Q: What surface does the binder cover on this target, a HIT domain-containing protein from Planctomycetota?

Target: MAEADCPLCQAIAAGYAADTLVWEFPHSLAILGPWQYYHGYCVLISKTHARELNRLPAKVRRDYLEEMSVLADAVESAFAPRKLNIESLGNVVPHLHWHLFPRYETDADHLKAVWLALDAAERDPARKTALQTGLTPREVTIARLQAALRERIGS

Starting minibinder: NKIEELKKIIKFLKKIIKKLIGIVKKLRREAAKIIKEAKKTDDGEEKEEMKEEVQEIKGQIAGTYIILSILDKALVAVQIKLEKEKKKSQ

The two are predicted to dock like this:
């Protein structure tokens, strides 16, 4: 059951439409992130309301970590990034989730943390829009991720 | 009933979005204060520490915007579900 004040519990309860939902795993929900300049950026949200990985029951934790790895494989297969930044933060919203940021050499800032570019973009509306939209329609990116996931999970 | 459940989710999402916007505003004010203080600081090491503190706050702001975007997508999705359920009951 969702915690009354947890944003991510409420988001899971609400669900996502086809322009955002990538895949529903047994223990997590994969969605397409809002910053598609990082082509294929996904957020993986734990279905279990927990602050830390070590607080998950052992089987749930192993399955959740495997689901993250399967999603990472799909992103890598679909888009061939130079590097995948997999980040578990949660200072403001402590419900477990992963940011999977694909990094490409075509991004001049690919050696720097994504957060630096996102913060700078807040003062530059045109740049913010460019980072949010990316170059590929969300539907195309989701379809490619879903195809890669079906191949790995076996339809 | 399902319509009332969806209305509850919508209400909670709107409340949480408003709360998170307030947190962003507070974080921006905190960063602005530190930036202003750093300009008046002569010690290079202390100045650098203040710059690092500002970068941490900016990271928190960026992370919160991502959550706000995620919540906005969920809010739209559940509003669509609610309208579909209302049509079924007519």
């Amino acid at each position: 059951m969702a915690e009354a004040d947890c944003p991510l519990c409420q988001a899971i309860a609400a669900g996502y439409a086809a322009d955002t939902l990538v895949w529903e795993f047994p223990h997590s929900l994969a969605i397409l992130g809002p910053w598609q300049y990082y082509h294929g950026y996904c957020v993986l949200i734990s279905k279990t309301h927990a602050r830390e990985l070590n607080r998950l029951p052992a089987k749930v934790r192993r399955d959740y970590l495997e689901e993250m790895s399967v999603l990472a494989d799909a992103v890598e297969s679909a888009f061939a990034p130079r590097k995948l930044n997999i980040e578990s933060l949660g200072n403001v919203v402590p419900h477990l989730h992963w940011h999977l940021f694909p990094r490409y050499e075509t991004d001049a800032d690919h050696l720097k943390a994504v957060w630096l570019a996102l913060d700078a973009a807040e003062r530059d509306p045109a740049r913010k829009t460019a980072l949010q939209t990316g170059l590929t329609p969300r539907e195309v990116t989701i379809a490619r991720l879903q195809a890669a996931l079906r191949e790995r999970i076996g339809s | 009933n399902k319509i009332e459940e969806l209305k509850k989710i919508i209400k909670f999402l709107k409340k949480i979005i408003k709360k998170l916007i307030g947190i962003v505003k507070k974080l921006r004010r905190e960063a602005a204060k530190i930036i202003k203080e750093a300009k008046k600081t002569d010690d290079g090491e202390e100045k650098e520490e203040m710059k690092e503190e500002v970068q941490e706050i900016k990271g928190q702001i960026a992370g919160t915007y991502i959550i706000l975007s995620i919540l906005d997508k969920a809010l739209v999705a559940v509003q669509i579900k609610l309208e579909k359920e209302k049509k079924k009951s007519q």

A: It covers a pocket lined by the target's Pro34, Trp35, His97, His99 and Trp115. Around it lie a largely nonpolar stretch from Pro7 to Tyr16, a loop carrying Asn91 and Val92, and a charged edge at Asp119, Glu122 and Arg123. The binder's second helix supplies most of the contacts. Every structure and binding verdict here is computed, not measured.

Q: What does the first round, with the binder mutations Lys58Asn/Ala74Asp, do?

A: It is predicted to be very harmful, leaving no reliable bound arrangement. Lys58 forms a salt bridge with the target's Asp119, and Ala74 sits against its Ala11 and Tyr16. Burying a charge there is plausibly costly, but the two effects can't be separated.

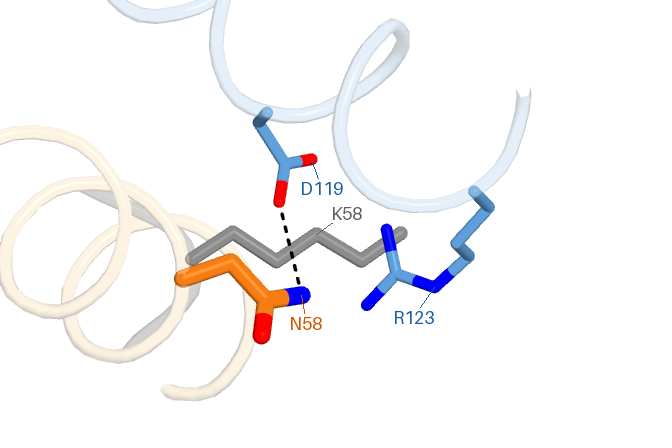
Lys58Asn near the target's Asp119 and Arg123, with the old side chain gray, the new one orange and target residues blue. Here and below, any dashes link polar atoms that lie close in one sampled model; the description keeps to bonds found in a majority of the models.

Q: And Ile16Val/Leu71Lys/Ala77Leu?

A: The modelled interaction gets much weaker, and the binder's placement becomes uncertain. Originally Ile16 and Leu71 both touch the target's Pro7, while Ala77 touches its Tyr16. Shrinking one partner of the proline and charging the other may spoil a nonpolar patch.

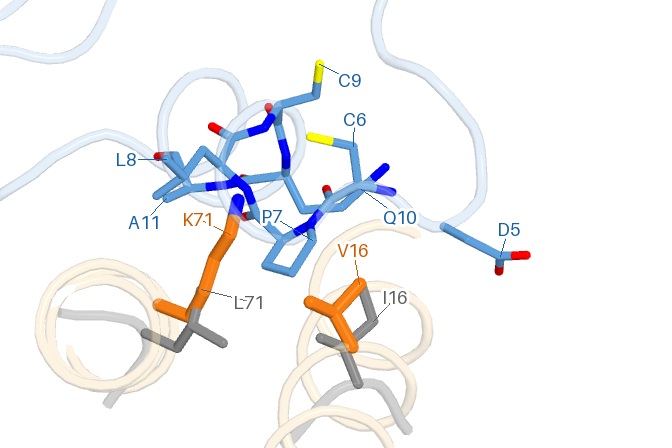
Leu71Lys and Ile16Val, overlaid on the earlier pose, near the target's Pro7 and Leu8.

Q: How does Ile23Leu/Thr64Lys/Lys73Tyr fare?

A: It is predicted to bind far worse, with no trustworthy pose. Ile23 rests on the target's Val92, which Thr64 only grazes, and Lys73 pairs with its Asp19. Tyrosine cannot keep that salt bridge, and a lysine at 64 may crowd the loop.

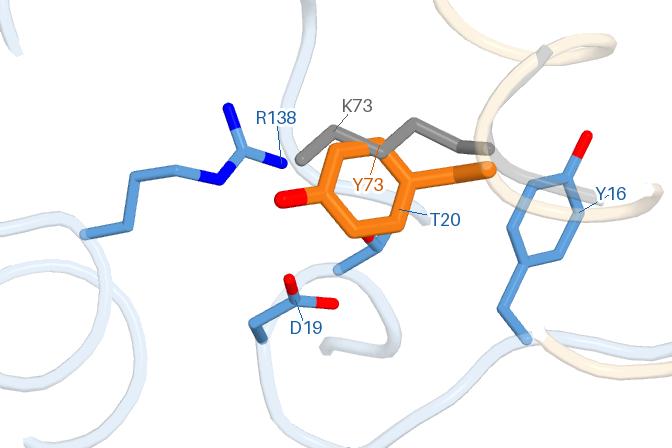
Lys73Tyr, overlaid on the earlier pose, near the target's Tyr16, Asp19 and Arg138.

Q: What about Ile9Thr/Glu56Ile?

A: The pair is predicted to diminish binding. Ile9 covers the target's Ala13 and Ala14, whereas the smaller, more polar threonine just brushes Ala14. Position 56 has no consistent target contact either way, so lost nonpolar coverage is the likelier cause.

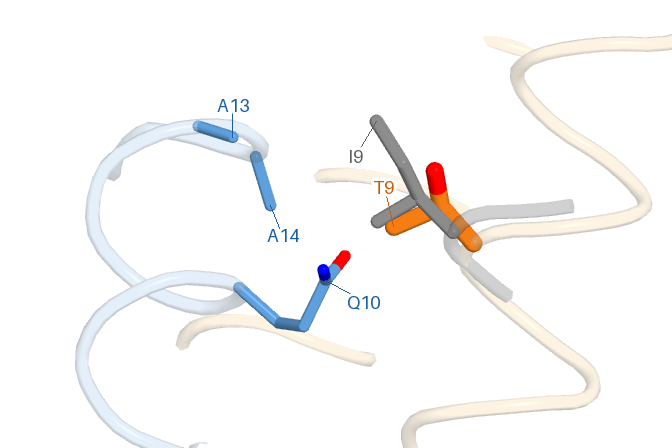
Ile9Thr beside the target's Ala13 and Ala14.

Q: What comes of Glu56Tyr/Lys73Phe/Ala77Arg?

A: Predicted binding drops sharply, and no dependable complex emerges. The salt bridge from Lys73 to the target's Asp19 again becomes impossible, and two residues bordering its Tyr16 grow bulkier. Either could matter.

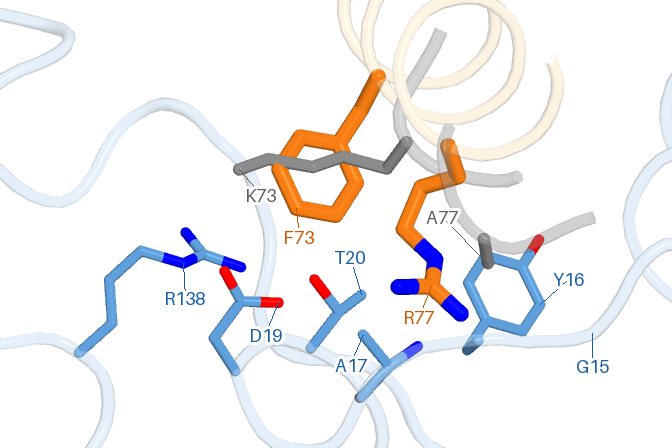
Lys73Phe and Ala77Arg near the target's Tyr16 and Asp19.

Q: And Leu13Arg/Ala74Val?

A: These are predicted to be strongly harmful, leaving the binding mode unresolved. Leu13 lies against the target's Gln10. Valine keeps position 74 nonpolar but may be too wide beside the target's Ala11 and Tyr16, though the arginine could equally be responsible.

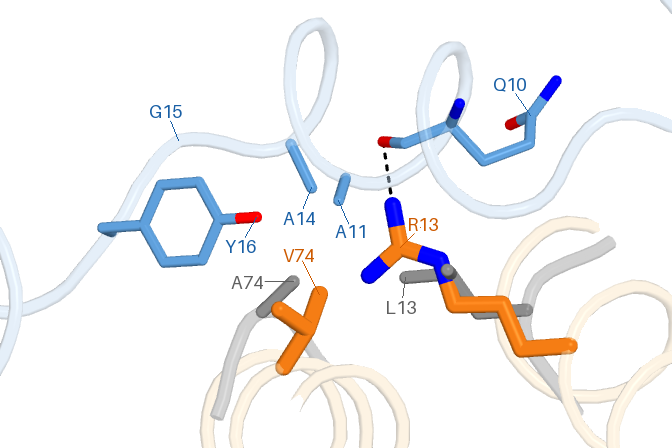
Ala74Val and Leu13Arg near the target's Gln10, Ala11 and Tyr16.

Q: What happens with Ile66Thr/Lys73Leu?

A: The modelled interaction gets weaker. Ile66 nestles among the target's Pro34, Trp35, His99 and Trp115. Threonine hydrogen-bonds to Trp35 and still touches Trp115, but loses the other two. Leu73 keeps contact with the target's Tyr16 without the bridge to Asp19, and Lys58 also loses its salt bridge. One new hydrogen bond apparently doesn't repay these losses.

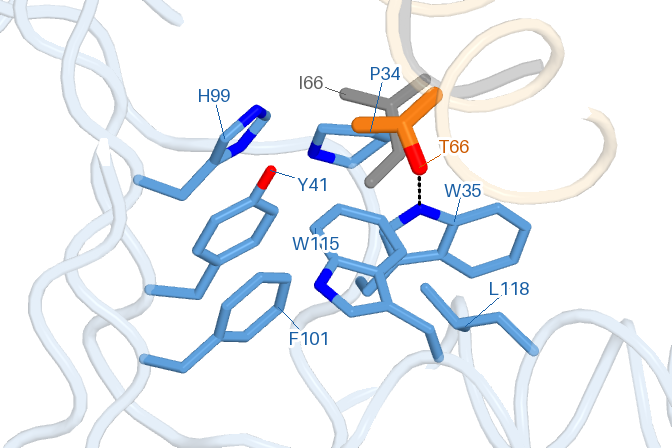
Ile66Thr among the target's Pro34, Trp35, His99 and Trp115.

Q: How about Ala74Asn/Ala77Glu?

A: This variant is predicted to bind much worse and has no convincing pose. Both alanines lie against the target's Tyr16. Every larger residue tried at 74 accompanies a steep predicted loss, suggesting a tight space, although none comes alone.

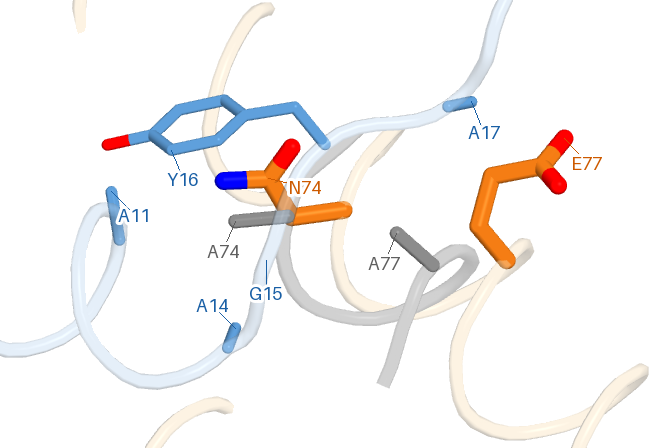
Ala74Asn and Ala77Glu near the target's Ala11 and Tyr16.

Q: What does Ile66Leu do by itself?

A: It is predicted to diminish binding severely, with no settled placement. Leucine matches isoleucine in size and greasiness but branches farther from the backbone. The hollow by the target's Trp35 and Trp115 therefore seems to select for shape.

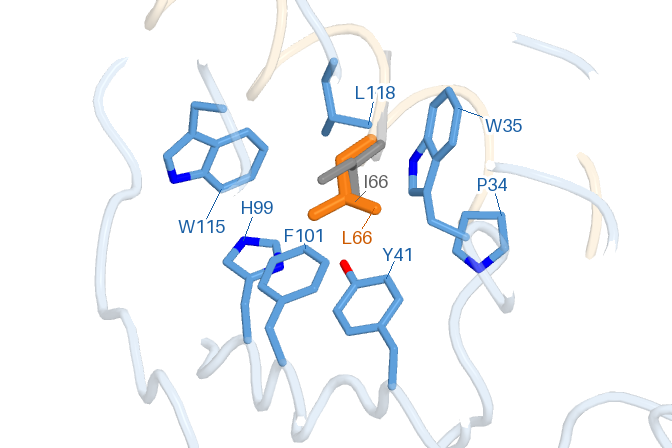
Ile66Leu among the target's Pro34, Trp35, His99 and Trp115.

Q: And Lys58Ile by itself?

A: It is predicted to boost binding greatly and becomes the running best. Lysine pairs with the target's Asp119 but also sits near the positive Arg123. Isoleucine removes that repulsion and lies against Leu116 and Asp119. The binder's Arg28 now bridges to Asp119, and its Gln60 reaches the backbone of the target's Asn91, although Ile70 loses some packing. Asparagine also removes the charge, in a round with a poor prediction, so nonpolar contact may be what counts, but Ala74Asp clouds that comparison.

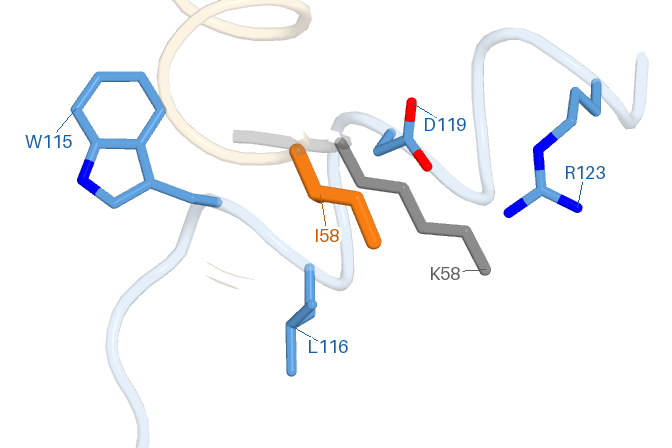
Lys58Ile near the target's Leu116, Asp119 and Arg123.

Q: On that design, what does Gln60Glu/Gly63Asp/Ser69Tyr do?

A: The modelled interaction gets stronger, and all three are carried forward. Glu60 keeps glutamine's hydrogen bond to the target's Asn91 backbone and adds bonds to its side chain and the Val92 backbone. Where Gly63 hardly reaches Trp115, aspartate touches Leu89 and hydrogen-bonds to His97 and His99. Tyr69 extends serine's Pro34 contact to Gly33 and bonds to Arg138. Carboxylates suit backbone amides and histidines as hydrogen-bond acceptors, but no mutation earns individual credit.

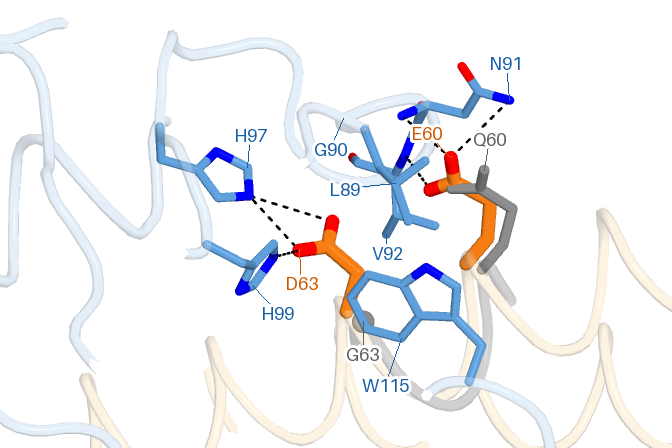
Gln60Glu and Gly63Asp near the target's Asn91, Val92, His97 and His99.

Q: What about adding Ala77Leu?

A: It is predicted to be harmless, with no real gain, so the running best stands. Leucine keeps the contact with the target's Tyr16 and adds Gly15. This tolerance points to Ile16Val or Leu71Lys in the second round, though the background differs.

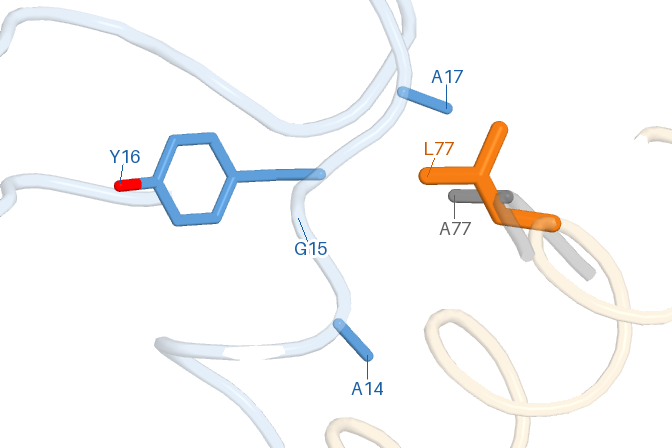
Ala77Leu beside the target's Gly15 and Tyr16.

Q: And Glu60Asn/Ile67Arg?

A: That design is predicted to bind far worse. The shorter Asn60 still bonds to the target's Asn91 but loses both backbone hydrogen bonds. Arg67 keeps isoleucine's contacts with Leu8 and Val93 and bonds to the Val93 backbone, yet places a charge in nonpolar surroundings. Either may explain the drop.

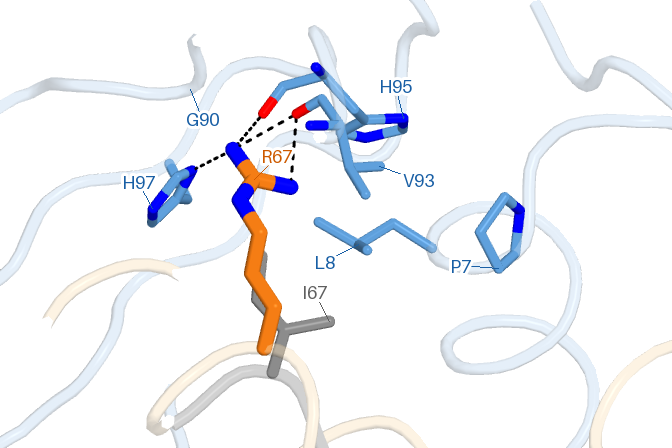
Ile67Arg near the target's Leu8 and Val93.

Q: How does Glu60Gln/Tyr69Phe/Ala77Asn compare?

A: Predicted binding is about unchanged, and these aren't kept. Gln60 retains only the hydrogen bond to the target's Asn91 backbone. Phe69 still covers Gly33 and Pro34 but cannot bond to Arg138, while Asn77 gains a bond to the Ala14 backbone. Unless gains offset losses, the glutamate's charge and tyrosine's hydroxyl look dispensable, hinting that Asp63 or the ring at 69 drives their earlier benefit.

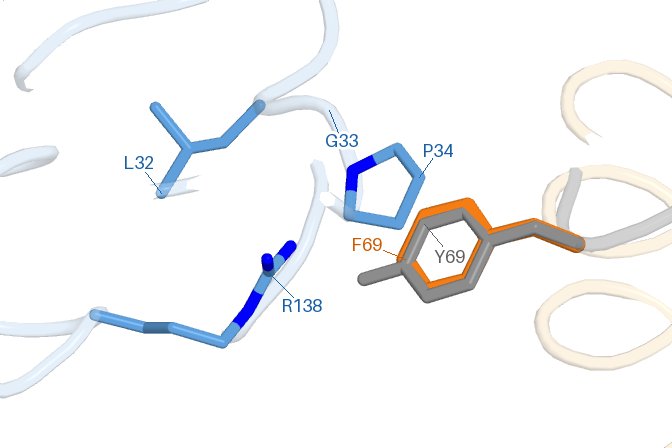
Tyr69Phe near the target's Gly33, Pro34 and Arg138.

Q: What does Phe12Asn/Ile70Leu do?

A: It is predicted to be helpful and becomes the running best. Phe12 touches the target's Ala4 and Gln10, whereas asparagine gives up Ala4 and hydrogen-bonds to Gln10. Leu70 keeps the backbone bond to Tyr16 and contact with Ile31, but sheds packing against Leu8, Tyr16 and Ile45. The binder's Ile9 regains the target's Ala13 and Ala14, while Lys73 loses its salt bridge. The first helix may sit better, but the contacts don't fully explain the gain.

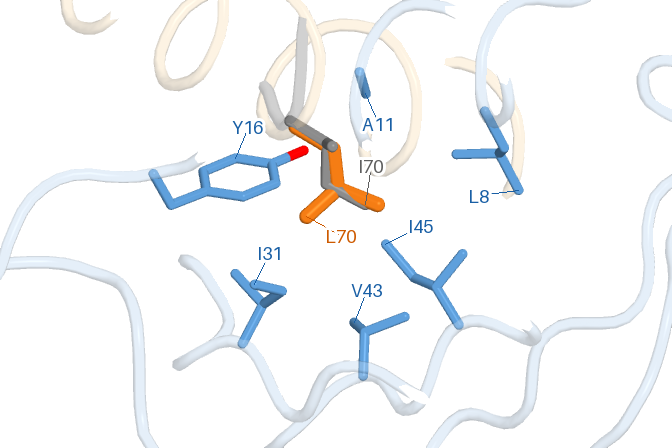
Ile70Leu near the target's Leu8, Tyr16, Ile31 and Ile45.

Q: Which design is best overall?

A: The one carrying Phe12Asn/Lys58Ile/Gln60Glu/Gly63Asp/Ser69Tyr/Ile70Leu. It is predicted to bind far better than the start, with a confidently modelled interface.

Final sequence: NKIEELKKIIKNLKKIIKKLIGIVKKLRREAAKIIKEAKKTDDGEEKEEMKEEVQEIIGEIADTYIILYLLDKALVAVQIKLEKEKKKSQ

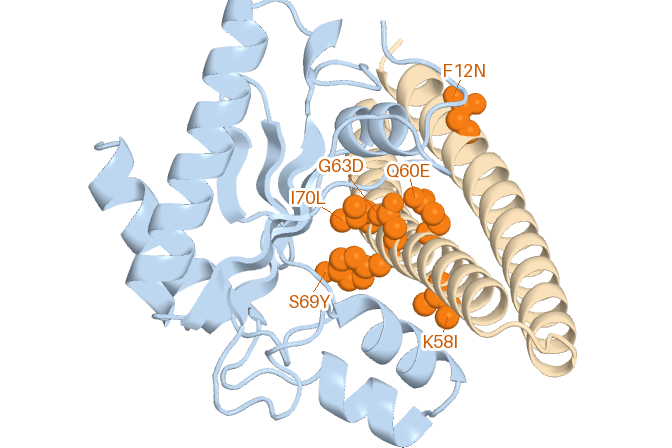
The final complex, with the target pale blue, the binder pale orange and side chains that differ from the start as orange spheres.

Q: What does this target want from a binder?

A: The predictions most clearly favor isoleucine at binder position 66, beside the target's Trp35 and Trp115, and at 58, against its Leu116.

Evidence from combined mutations supports aspartate at 63 for the target's histidines, glutamate or glutamine at 60 for its Asn91 loop, an aromatic ring at 69 over its Pro34, and Asn12 together with Leu70. It also favors keeping binder positions 9, 16, 67 and 71 nonpolar and 74 as small as alanine. Position 77 tolerates leucine or asparagine.

The predictions argue against reshaping Ile66 and, less certainly, against charges at 67, 71 or 74 and replacing Lys73, although its salt bridge is not essential.